The target is a putative lumazine-binding protein from Burkholderiales.

Target sequence: MSFNKNINSIADYEEVKTVIEKGYLKGAIEGNFDLVMTTFHPDATMYGYSEGSLTSGSIRNLADYIEQFGPSKNMTTRIDVLSMTPTTATVRIELENAACGKNYTDYHQLIKLDGKWKVVSKLFHMYD

Starting binder sequence: SKEEEKKEILEKIDRATKAFSKFMARVASSKDPNSPETQQKVRARARMFFRFVEKLISEYEALQ

Predicted structure:
């Protein structure tokens, strides 16, 4: 066993931000679900409330969102990496002016899988 | 231009309406369309849809 605390945190920090920016966020802005999915593990889940009803289950629920509301072309975002280890990350994302007209806070849990960062869980809060 | 903005709003309404119709068709063909859980999801989706369209209509009218 290695005691190596070699956290390449600067490089991994940038990779986690890039994976979210170039997939999830860019895909949402363009209305491109295939691009969104490049951020997510195919088995990823999402949970959050919309109009009093819990969205739960597969991350593929985002396809329904994009189909309904289209691209979030005027959305602005901020990414805060809250915590990292060599193989895990917790990220908070603020999203303003999404396609549906709402603001959101997302919490994403990521894992490093085969050298690549993927989101496995999304929690969200929709602001009124 | 105002004309371009108006056309974009109408396209958004059309897209949202088609998406809502597809959702309702999926509900109608599901295993348990009348369950309380399914109907709660239907009500929530409908609320999101109508509030979105109402906002779009207001924006359209503001562009006179």
């Amino acid at each position: 066993m290695s005691f190596n605390k070699n956290i390449n945190s600067i490089a991994d920090y940038e990779e986690v931000k890039t994976v979210i920016e170039k997939g999830y966020l860019k895909g949402a802005i363009e209305g491109n679900f295939d691009l969104v999915m490049t951020t997510f593990h195919p088995d990823a889940t999402m949970y959050g409330y919309s109009e009093g009803s819990l969205t739960s289950g597969s991350i593929r629920n985002l396809a329904d969102y994009i189909e309904q509301f289209g691209p979030s072309k005027n959305m602005t975002t901020r990414i805060d990496v809250l915590s990292m280890t060599p193989t895990t990350a917790t990220v908070r994302i603020e999203l303003e002016n999404a396609a549906c007209g709402k603001n959101y806070t997302d919490y994403h849990q990521l894992i490093k899988l085969d050298g690549k960062w993927k989101v496995v869980s999304k929690l969200f809060h929709m602001y009124d | 231009s105002k004309e371009e903005e108006k056309k974009e709003i109408l396209e958004k309404i059309d897209r949202a309406t088609k998406a809502f119709s597809k959702f309702m068709a999926r509900v109608a063909s599901s295993k348990d369309p009348n369950s309380p859980e399914t109907q709660q999801k239907v009500r929530a989706r409908a609320r999101m849809f109508f509030r979105f369209v109402e906002k779009l209509i207001s924006e359209y009218e503001a562009l006179q």

All structures and outcomes here are a model's predictions, plausible but never checked by experiment.

## Design 1

Three edits go into the binder's second helix: glutamine 40 to leucine, arginine 47 to glutamate and methionine 48 to leucine. Gln40 grazes the target's Gly52 and Ser53, Arg47 rests against its Glu51, and Met48 lies across its Glu51, Phe69, Cys100 and Met126.

This design is predicted to bind worse, so the starting sequence remains the working design. Leu40 gains packing against Ser53, but Glu47 puts a negative charge beside Glu51, and the shorter Leu48 no longer reaches Phe69 or Cys100. Either the repulsion or the lost hydrophobic contact could be responsible.

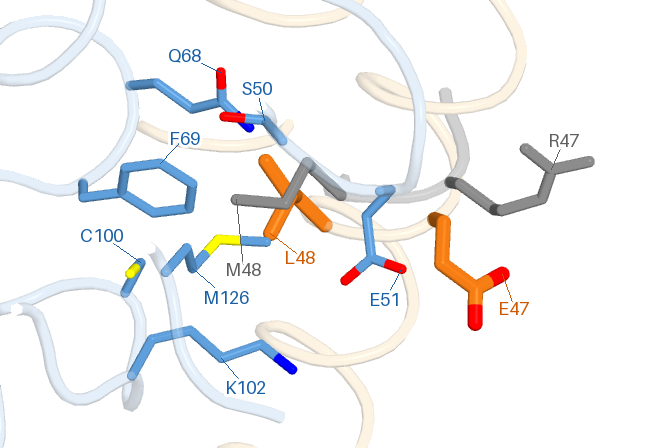
Methionine 48 to leucine and arginine 47 to glutamate near the target's Glu51, Phe69, Cys100 and Met126, with old side chains gray, new ones orange and target residues blue. These views use one predicted model apiece and draw its polar contacts as dashes; the text goes by what most predictions agree on, which may be fewer bonds.

## Design 2

The edits are arginine 45 to leucine and phenylalanine 52 to tyrosine, both in the second helix. Arg45 lies against the target's Gln68 and hydrogen bonds to it, while Phe52 presses on the target's Phe69 and Cys100.

Predicted affinity decreases sharply, and both edits are dropped. The model cannot place this binder reliably. Losing a hydrogen bond while adding a hydroxyl at a hydrophobic contact may be too much at once.

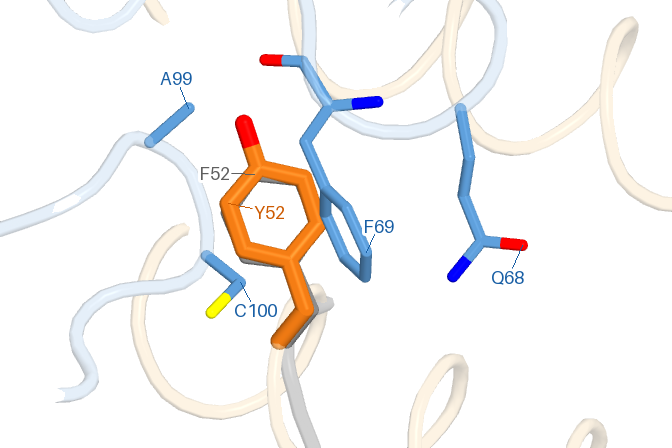
Phenylalanine 52 to tyrosine, overlaid on the earlier pose, by the target's Phe69 and Cys100.

## Design 3

This design combines arginine 15 to histidine, arginine 45 to tryptophan and phenylalanine 52 to tyrosine. Arg15, in the first helix, leans on the target's Glu67 and Gly70. Arg45 meets the target's Gln68, and Phe52 its Phe69 and Cys100.

By the model, the binder is far less likely to bind, and nothing is kept. No dependable pose emerges. Rigid rings may fit poorly where flexible arginines lay, though the tyrosine could also contribute.

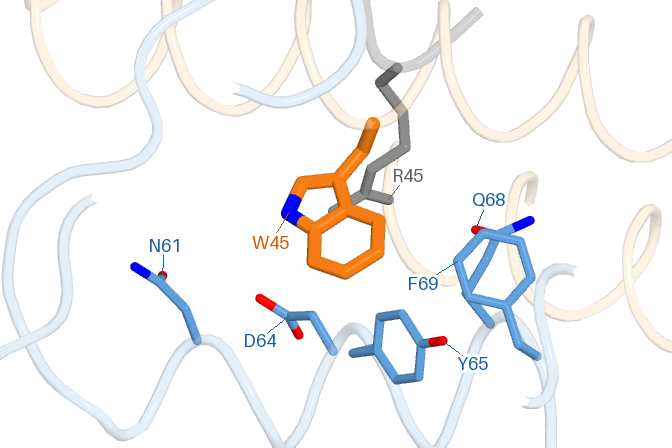
Arginine 45 to tryptophan near the target's Asp64, Tyr65 and Gln68.

## Design 4

The only edit is proline 36 to glutamate, at the start of the second helix. Pro36 has no lasting contact with the target.

The edit is predicted to be harmless, with no clear gain, and the working design stays as it is. Glu36 also stays clear of the target, which probably explains the indifference.

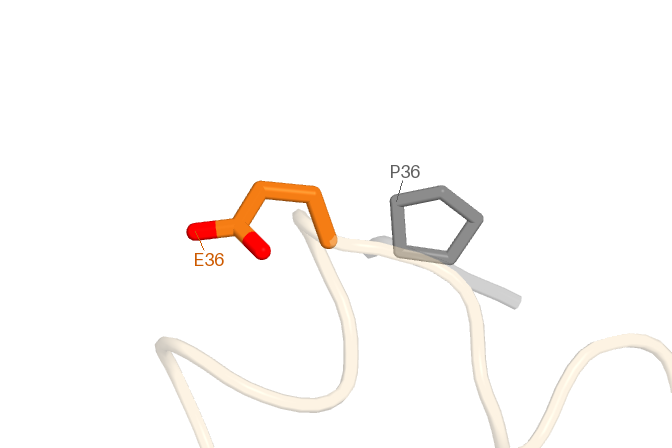
Proline 36 to glutamate, with no target residue near enough to draw.

## Design 5

Here the edits are arginine 15 to glutamate, arginine 51 to lysine and phenylalanine 52 to tryptophan. Arg15 sits against the target's Glu67 and Gly70, Arg51 forms a salt bridge with its Glu51, and Phe52 covers its Phe69 and Cys100.

Together they are predicted to diminish binding greatly and are discarded. The binder's position becomes uncertain. Glu15 might repel Glu67, lysine might pair less well with Glu51, or tryptophan might be too bulky.

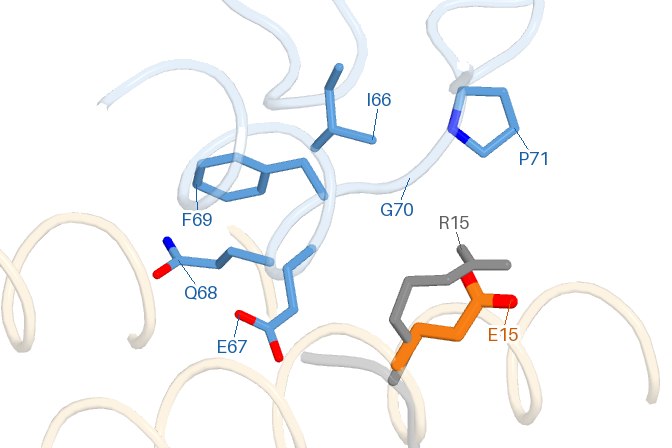
Arginine 15 to glutamate, overlaid on the earlier pose, by the target's Glu67 and Gly70.

## Design 6

The edit is phenylalanine 49 to leucine, in the second helix. Phe49 only brushes the target's Gln68.

Predicted affinity decreases, so Phe49 stays. Leucine makes the same faint contact, and the interface offers no explanation for the loss.

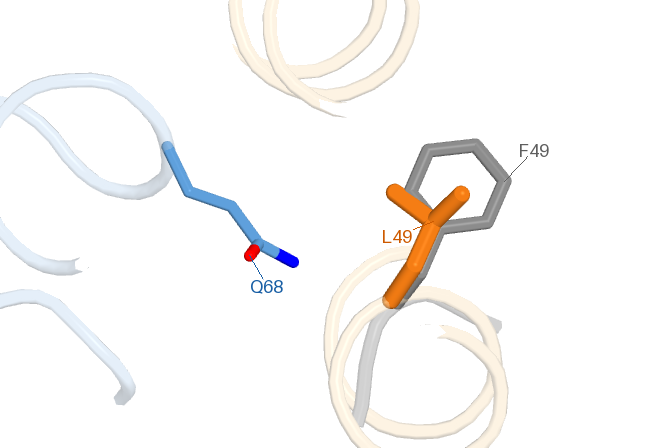
Phenylalanine 49 to leucine beside the target's Gln68.

## Design 7

This design tries arginine 47 to glycine, removing a side chain that rests on the target's Glu51.

The edit is predicted to be very harmful and is set aside. The model finds no convincing way to dock the binder. Glycine gives up a positive charge near an acidic residue and tends to loosen helices, and either may matter in this sequence.

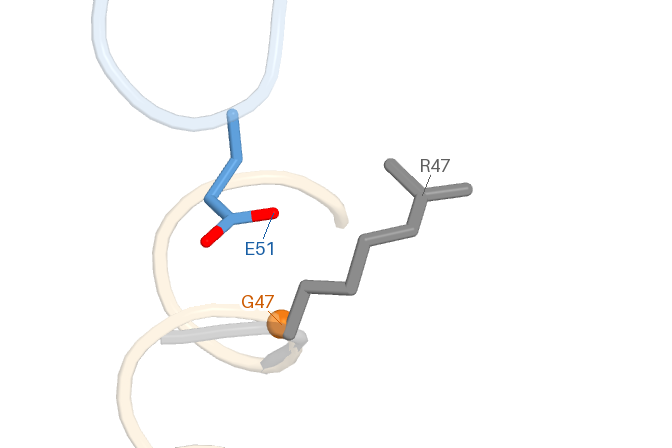
Arginine 47 to glycine beside the target's Glu51.

## Design 8

Phenylalanine 52 to tyrosine now appears alone, at the binder's contact with the target's Phe69 and Cys100.

The design is predicted to bind worse and is not adopted. Tyr52 keeps those contacts, and the binder's Arg15 adds packing against the target's Gln68 and Phe69. The contacts do not explain the decline, but a hydroxyl may be poorly accommodated on this hydrophobic patch.

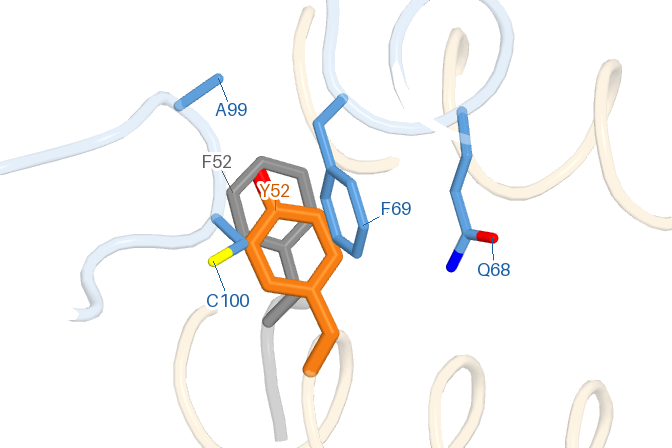
Phenylalanine 52 to tyrosine against the target's Phe69 and Cys100.

## Design 9

Lysine 41 to asparagine is paired with arginine 47 to glycine, both in the second helix. Lys41 skims the target's Ser53, and Arg47 lies against its Glu51.

The pair is predicted to boost binding, and this becomes the working design. Asn41 hydrogen bonds to the target's strand residue Ser56, including its backbone. The binder's Glu37 also bonds to Ser56, and its Arg45 now reaches the target's Asp64. Gly47 hardly meets Glu51, and the binder's Met48 loses that contact.

Since Gly47 alone fared badly, Asn41 makes the difference between the two designs. Its short amide probably suits the exposed backbone of a strand.

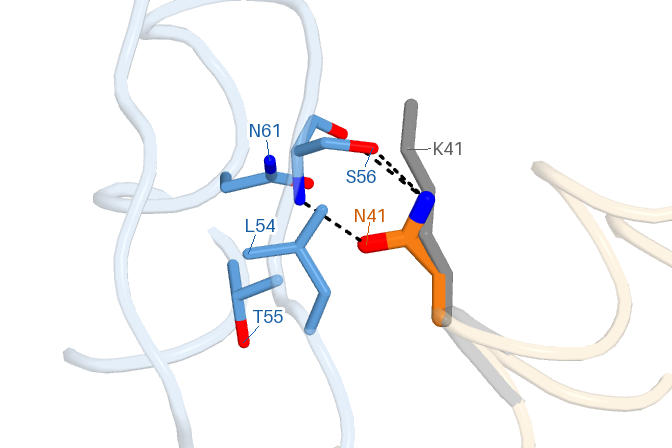
Lysine 41 to asparagine by the target's Thr55 and Ser56, with the old binder overlaid on the new pose.

## Design 10

The edits are arginine 15 to lysine, arginine 43 to tyrosine and arginine 45 to lysine. Arg15 contacts the target's Glu67 and Gly70, and Arg43, in the second helix, grazes its Ser53. Arg45 has a salt bridge to the target's Asp64 and a hydrogen bond to its Gln68.

This binder is much less likely to bind, by the model, and the working design stands. With no trustworthy pose, the cause is unclear. The lysines preserve charge, so side-chain shape or the new ring at 43 may be at fault.

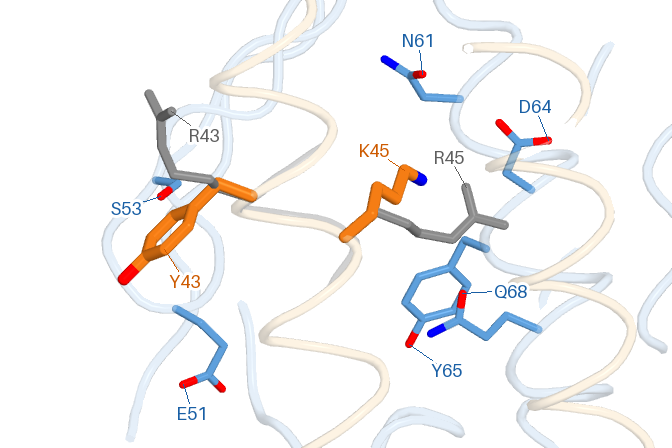
Arginine 45 to lysine and arginine 43 to tyrosine, overlaid on the earlier pose, near the target's Ser53, Asp64 and Gln68.

## Design 11

Arginine 45 to leucine is tried by itself. Arg45 makes both packing and polar contacts with the target's Asp64 and Gln68.

Predicted affinity increases, and Leu45 joins the working design. Leucine gives up arginine's polar bonds but still lies against Gln68. The binder's Phe23 now meets the target's Asp64, Met48 reaches its Tyr65, and Glu37 bonds to the backbone of its Gly57, while Asn41 keeps only its backbone bond to Ser56.

A compact side chain may let the binder settle closer to the target's helix. Design 2 also had Leu45, but with Tyr52 and without Asn41 or Gly47, so context appears to matter.

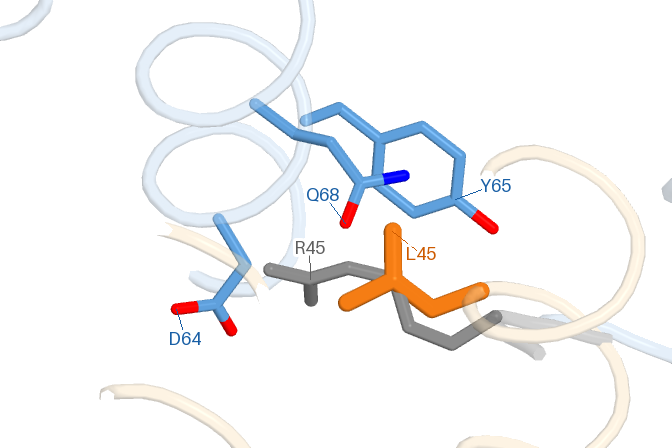
Arginine 45 to leucine by the target's Asp64, Tyr65 and Gln68.

## Design 12

The second helix receives alanine 44 to leucine and arginine 51 to asparagine. Ala44 sits against the target's Ser53. Arg51 pairs with the target's Glu51, though it also lies near the target's positively charged Lys102.

The result is predicted to bind far worse, and neither edit is retained. The model settles on no clear arrangement. Leucine may crowd the target's strand, and neutral asparagine cannot keep the salt bridge.

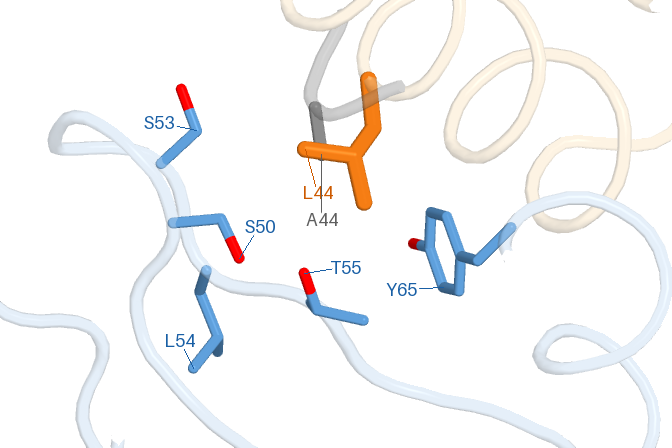
Alanine 44 to leucine near the target's Ser53, Leu54 and Tyr65.

## Design 13

This design has alanine 16 to threonine and phenylalanine 52 to leucine. Ala16, in the first helix, touches the target's Gln68, and Phe52 its Phe69 and Cys100.

The combination is predicted to be very harmful and is left behind. No reliable complex results. Branched threonine may be awkward in a snug helical position, while leucine offers less surface than the aromatic ring.

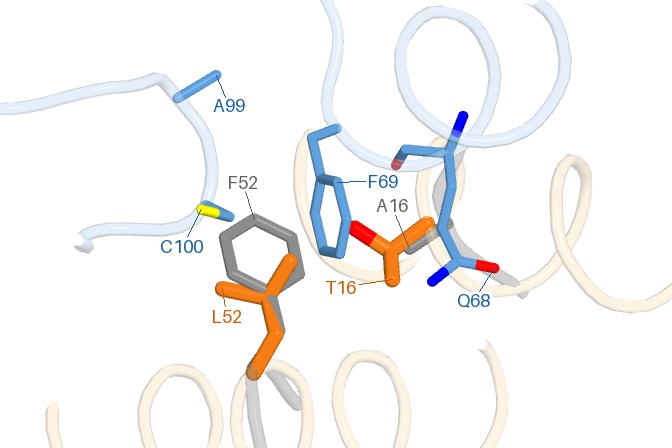
Phenylalanine 52 to leucine and alanine 16 to threonine, overlaid on the earlier pose, by the target's Gln68, Phe69 and Cys100.

## Design 14

The edits are arginine 15 to serine, asparagine 41 to tyrosine and phenylalanine 52 to tryptophan. Arg15 rests on the target's Gly70, Asn41 bonds to the backbone of its Ser56, and Phe52 lies on its Phe69 and Cys100.

Predicted affinity decreases steeply, leaving the working design unchanged. The docking is too uncertain to interpret, and with contacts disturbed at both ends of the interface, no single edit can be blamed.

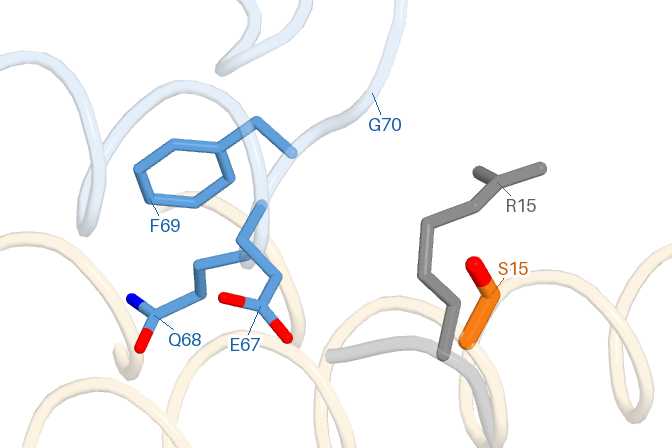
Arginine 15 to serine, overlaid on the earlier pose, by the target's Glu67 and Gly70.

## Design 15

The single edit is alanine 19 to leucine, where the binder's first helix meets the target's Glu67 and Gln68.

It is predicted to diminish binding severely, so Ala19 remains. The model loses any firm placement of the binder. The helices probably approach too closely here to admit a leucine.

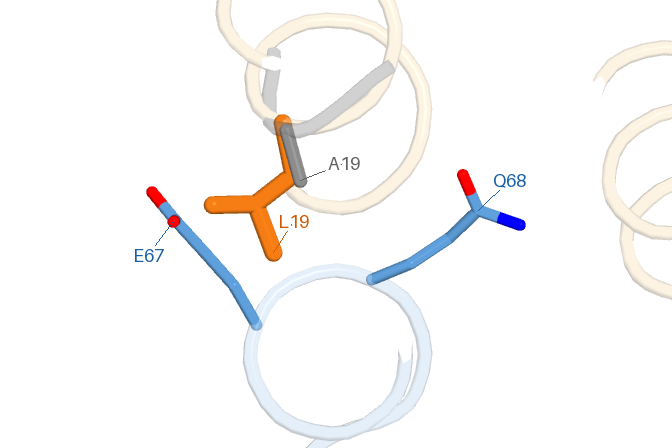
Alanine 19 to leucine, overlaid on the earlier pose, against the target's Glu67 and Gln68.

## Design 16

Phenylalanine 52 to arginine puts a charge where the binder's ring meets the target's Phe69 and Cys100.

The model makes this design far less likely to bind, and it is not kept. Arg52 still touches Phe69 but loses Cys100. The backbone of the binder's Ala16 gains a hydrogen bond to the target's Gln68, and Glu37 packs against its Ser56. These gains apparently cannot offset placing a charge on a hydrophobic surface.

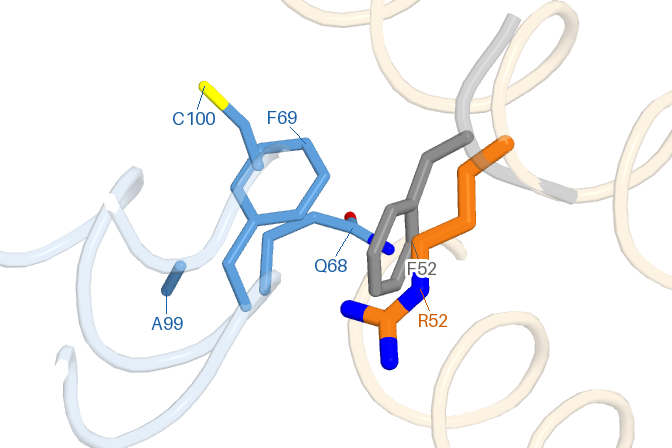
Phenylalanine 52 to arginine by the target's Phe69 and Cys100.

## Design 17

The edits are phenylalanine 20 to threonine and phenylalanine 52 to glutamate. Phe20, in the first helix, has a slight contact with the target's Gln68, while Phe52 sits on its Phe69 and Cys100.

This design is predicted to bind much worse, and both phenylalanines stay. There is no credible pose. A carboxylate likely suits the hydrophobic patch poorly, and losing Phe20 might also weaken the binder's own fold.

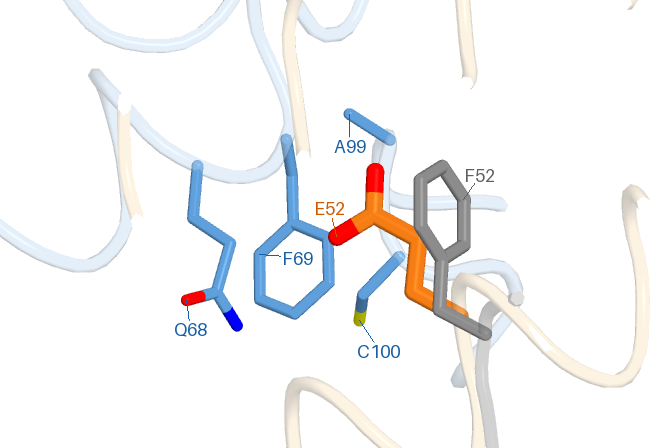
Phenylalanine 52 to glutamate, overlaid on the earlier pose, by the target's Phe69 and Cys100.

## Design 18

This design combines serine 29 to alanine, glutamine 40 to glycine and phenylalanine 49 to leucine. Ser29, in the first helix, makes no regular target contact. Gln40 brushes the target's Ser53 and Leu54, and Phe49 now lies against its Gln68.

The edits are predicted to be helpful, and all three enter the working design. Each new residue has much the same contacts as the old. The binder's Glu37 trades its hydrogen bonds to the target's Ser56 and Gly57 for packing against Ser56. None of this explains the gain, and Leu49, unfavorable alone in design 6, cannot be singled out.

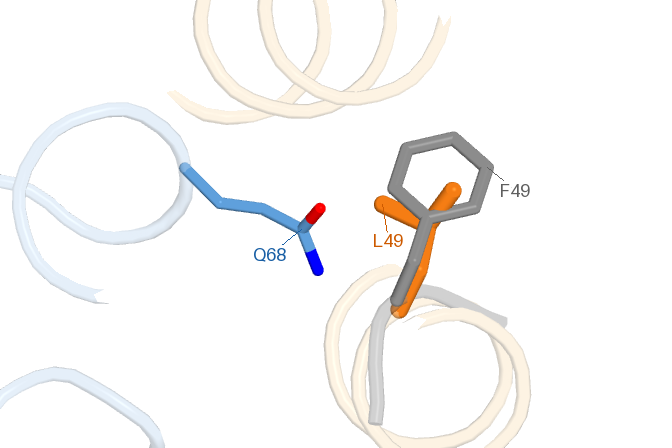
Phenylalanine 49 to leucine beside the target's Gln68.

## The resulting binder

Design 18 is the best overall and is predicted to bind far better than the start, with a confidently modelled interface. It carries Ala29, Gly40, Asn41, Leu45, Gly47 and Leu49.

Final sequence: SKEEEKKEILEKIDRATKAFSKFMARVAASKDPNSPETQGNVRALAGMLFRFVEKLISEYEALQ

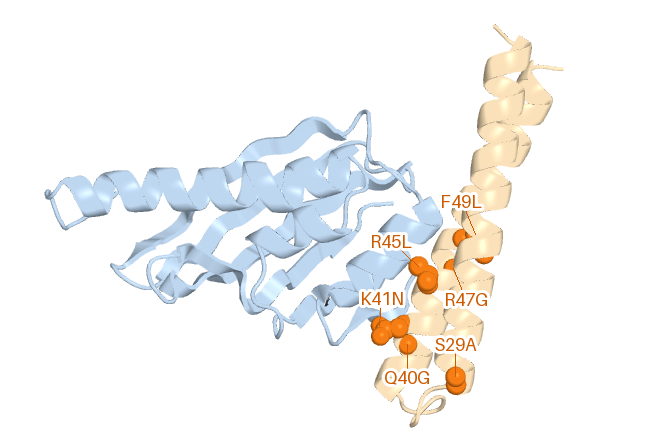
The final complex, with the target pale blue, the binder pale orange and side chains that differ from the start as orange spheres.

## What the target wants

The predictions favor hydrophobic cover for the target's Phe69 and Cys100, supplied by the binder's Phe52 and Met48. They also favor small side chains at close approaches, most clearly Ala19 and possibly Ala16 and Ala44. The target's Gln68 is surrounded by the binder's Ala16, Ala19, Leu45 and Leu49, and with Asn41 and Gly47 in place, leucine is preferred to arginine at 45.

Polar contacts complete the modelled interface. The binder's Asn41 bonds to the backbone of the target's Ser56, and its Lys22, Arg26 and Arg51 pair with the target's Glu67, Asp64 and Glu51, respectively, though no design tests these salt bridges in isolation.

The predictions argue against a hydroxyl or charge at binder position 52 and bulk at 19. More tentatively, they disfavor replacing the binder's Arg15 or Met48, or placing acids beside the target's glutamates. Gly47 and Leu49 are favored only in combination with other edits.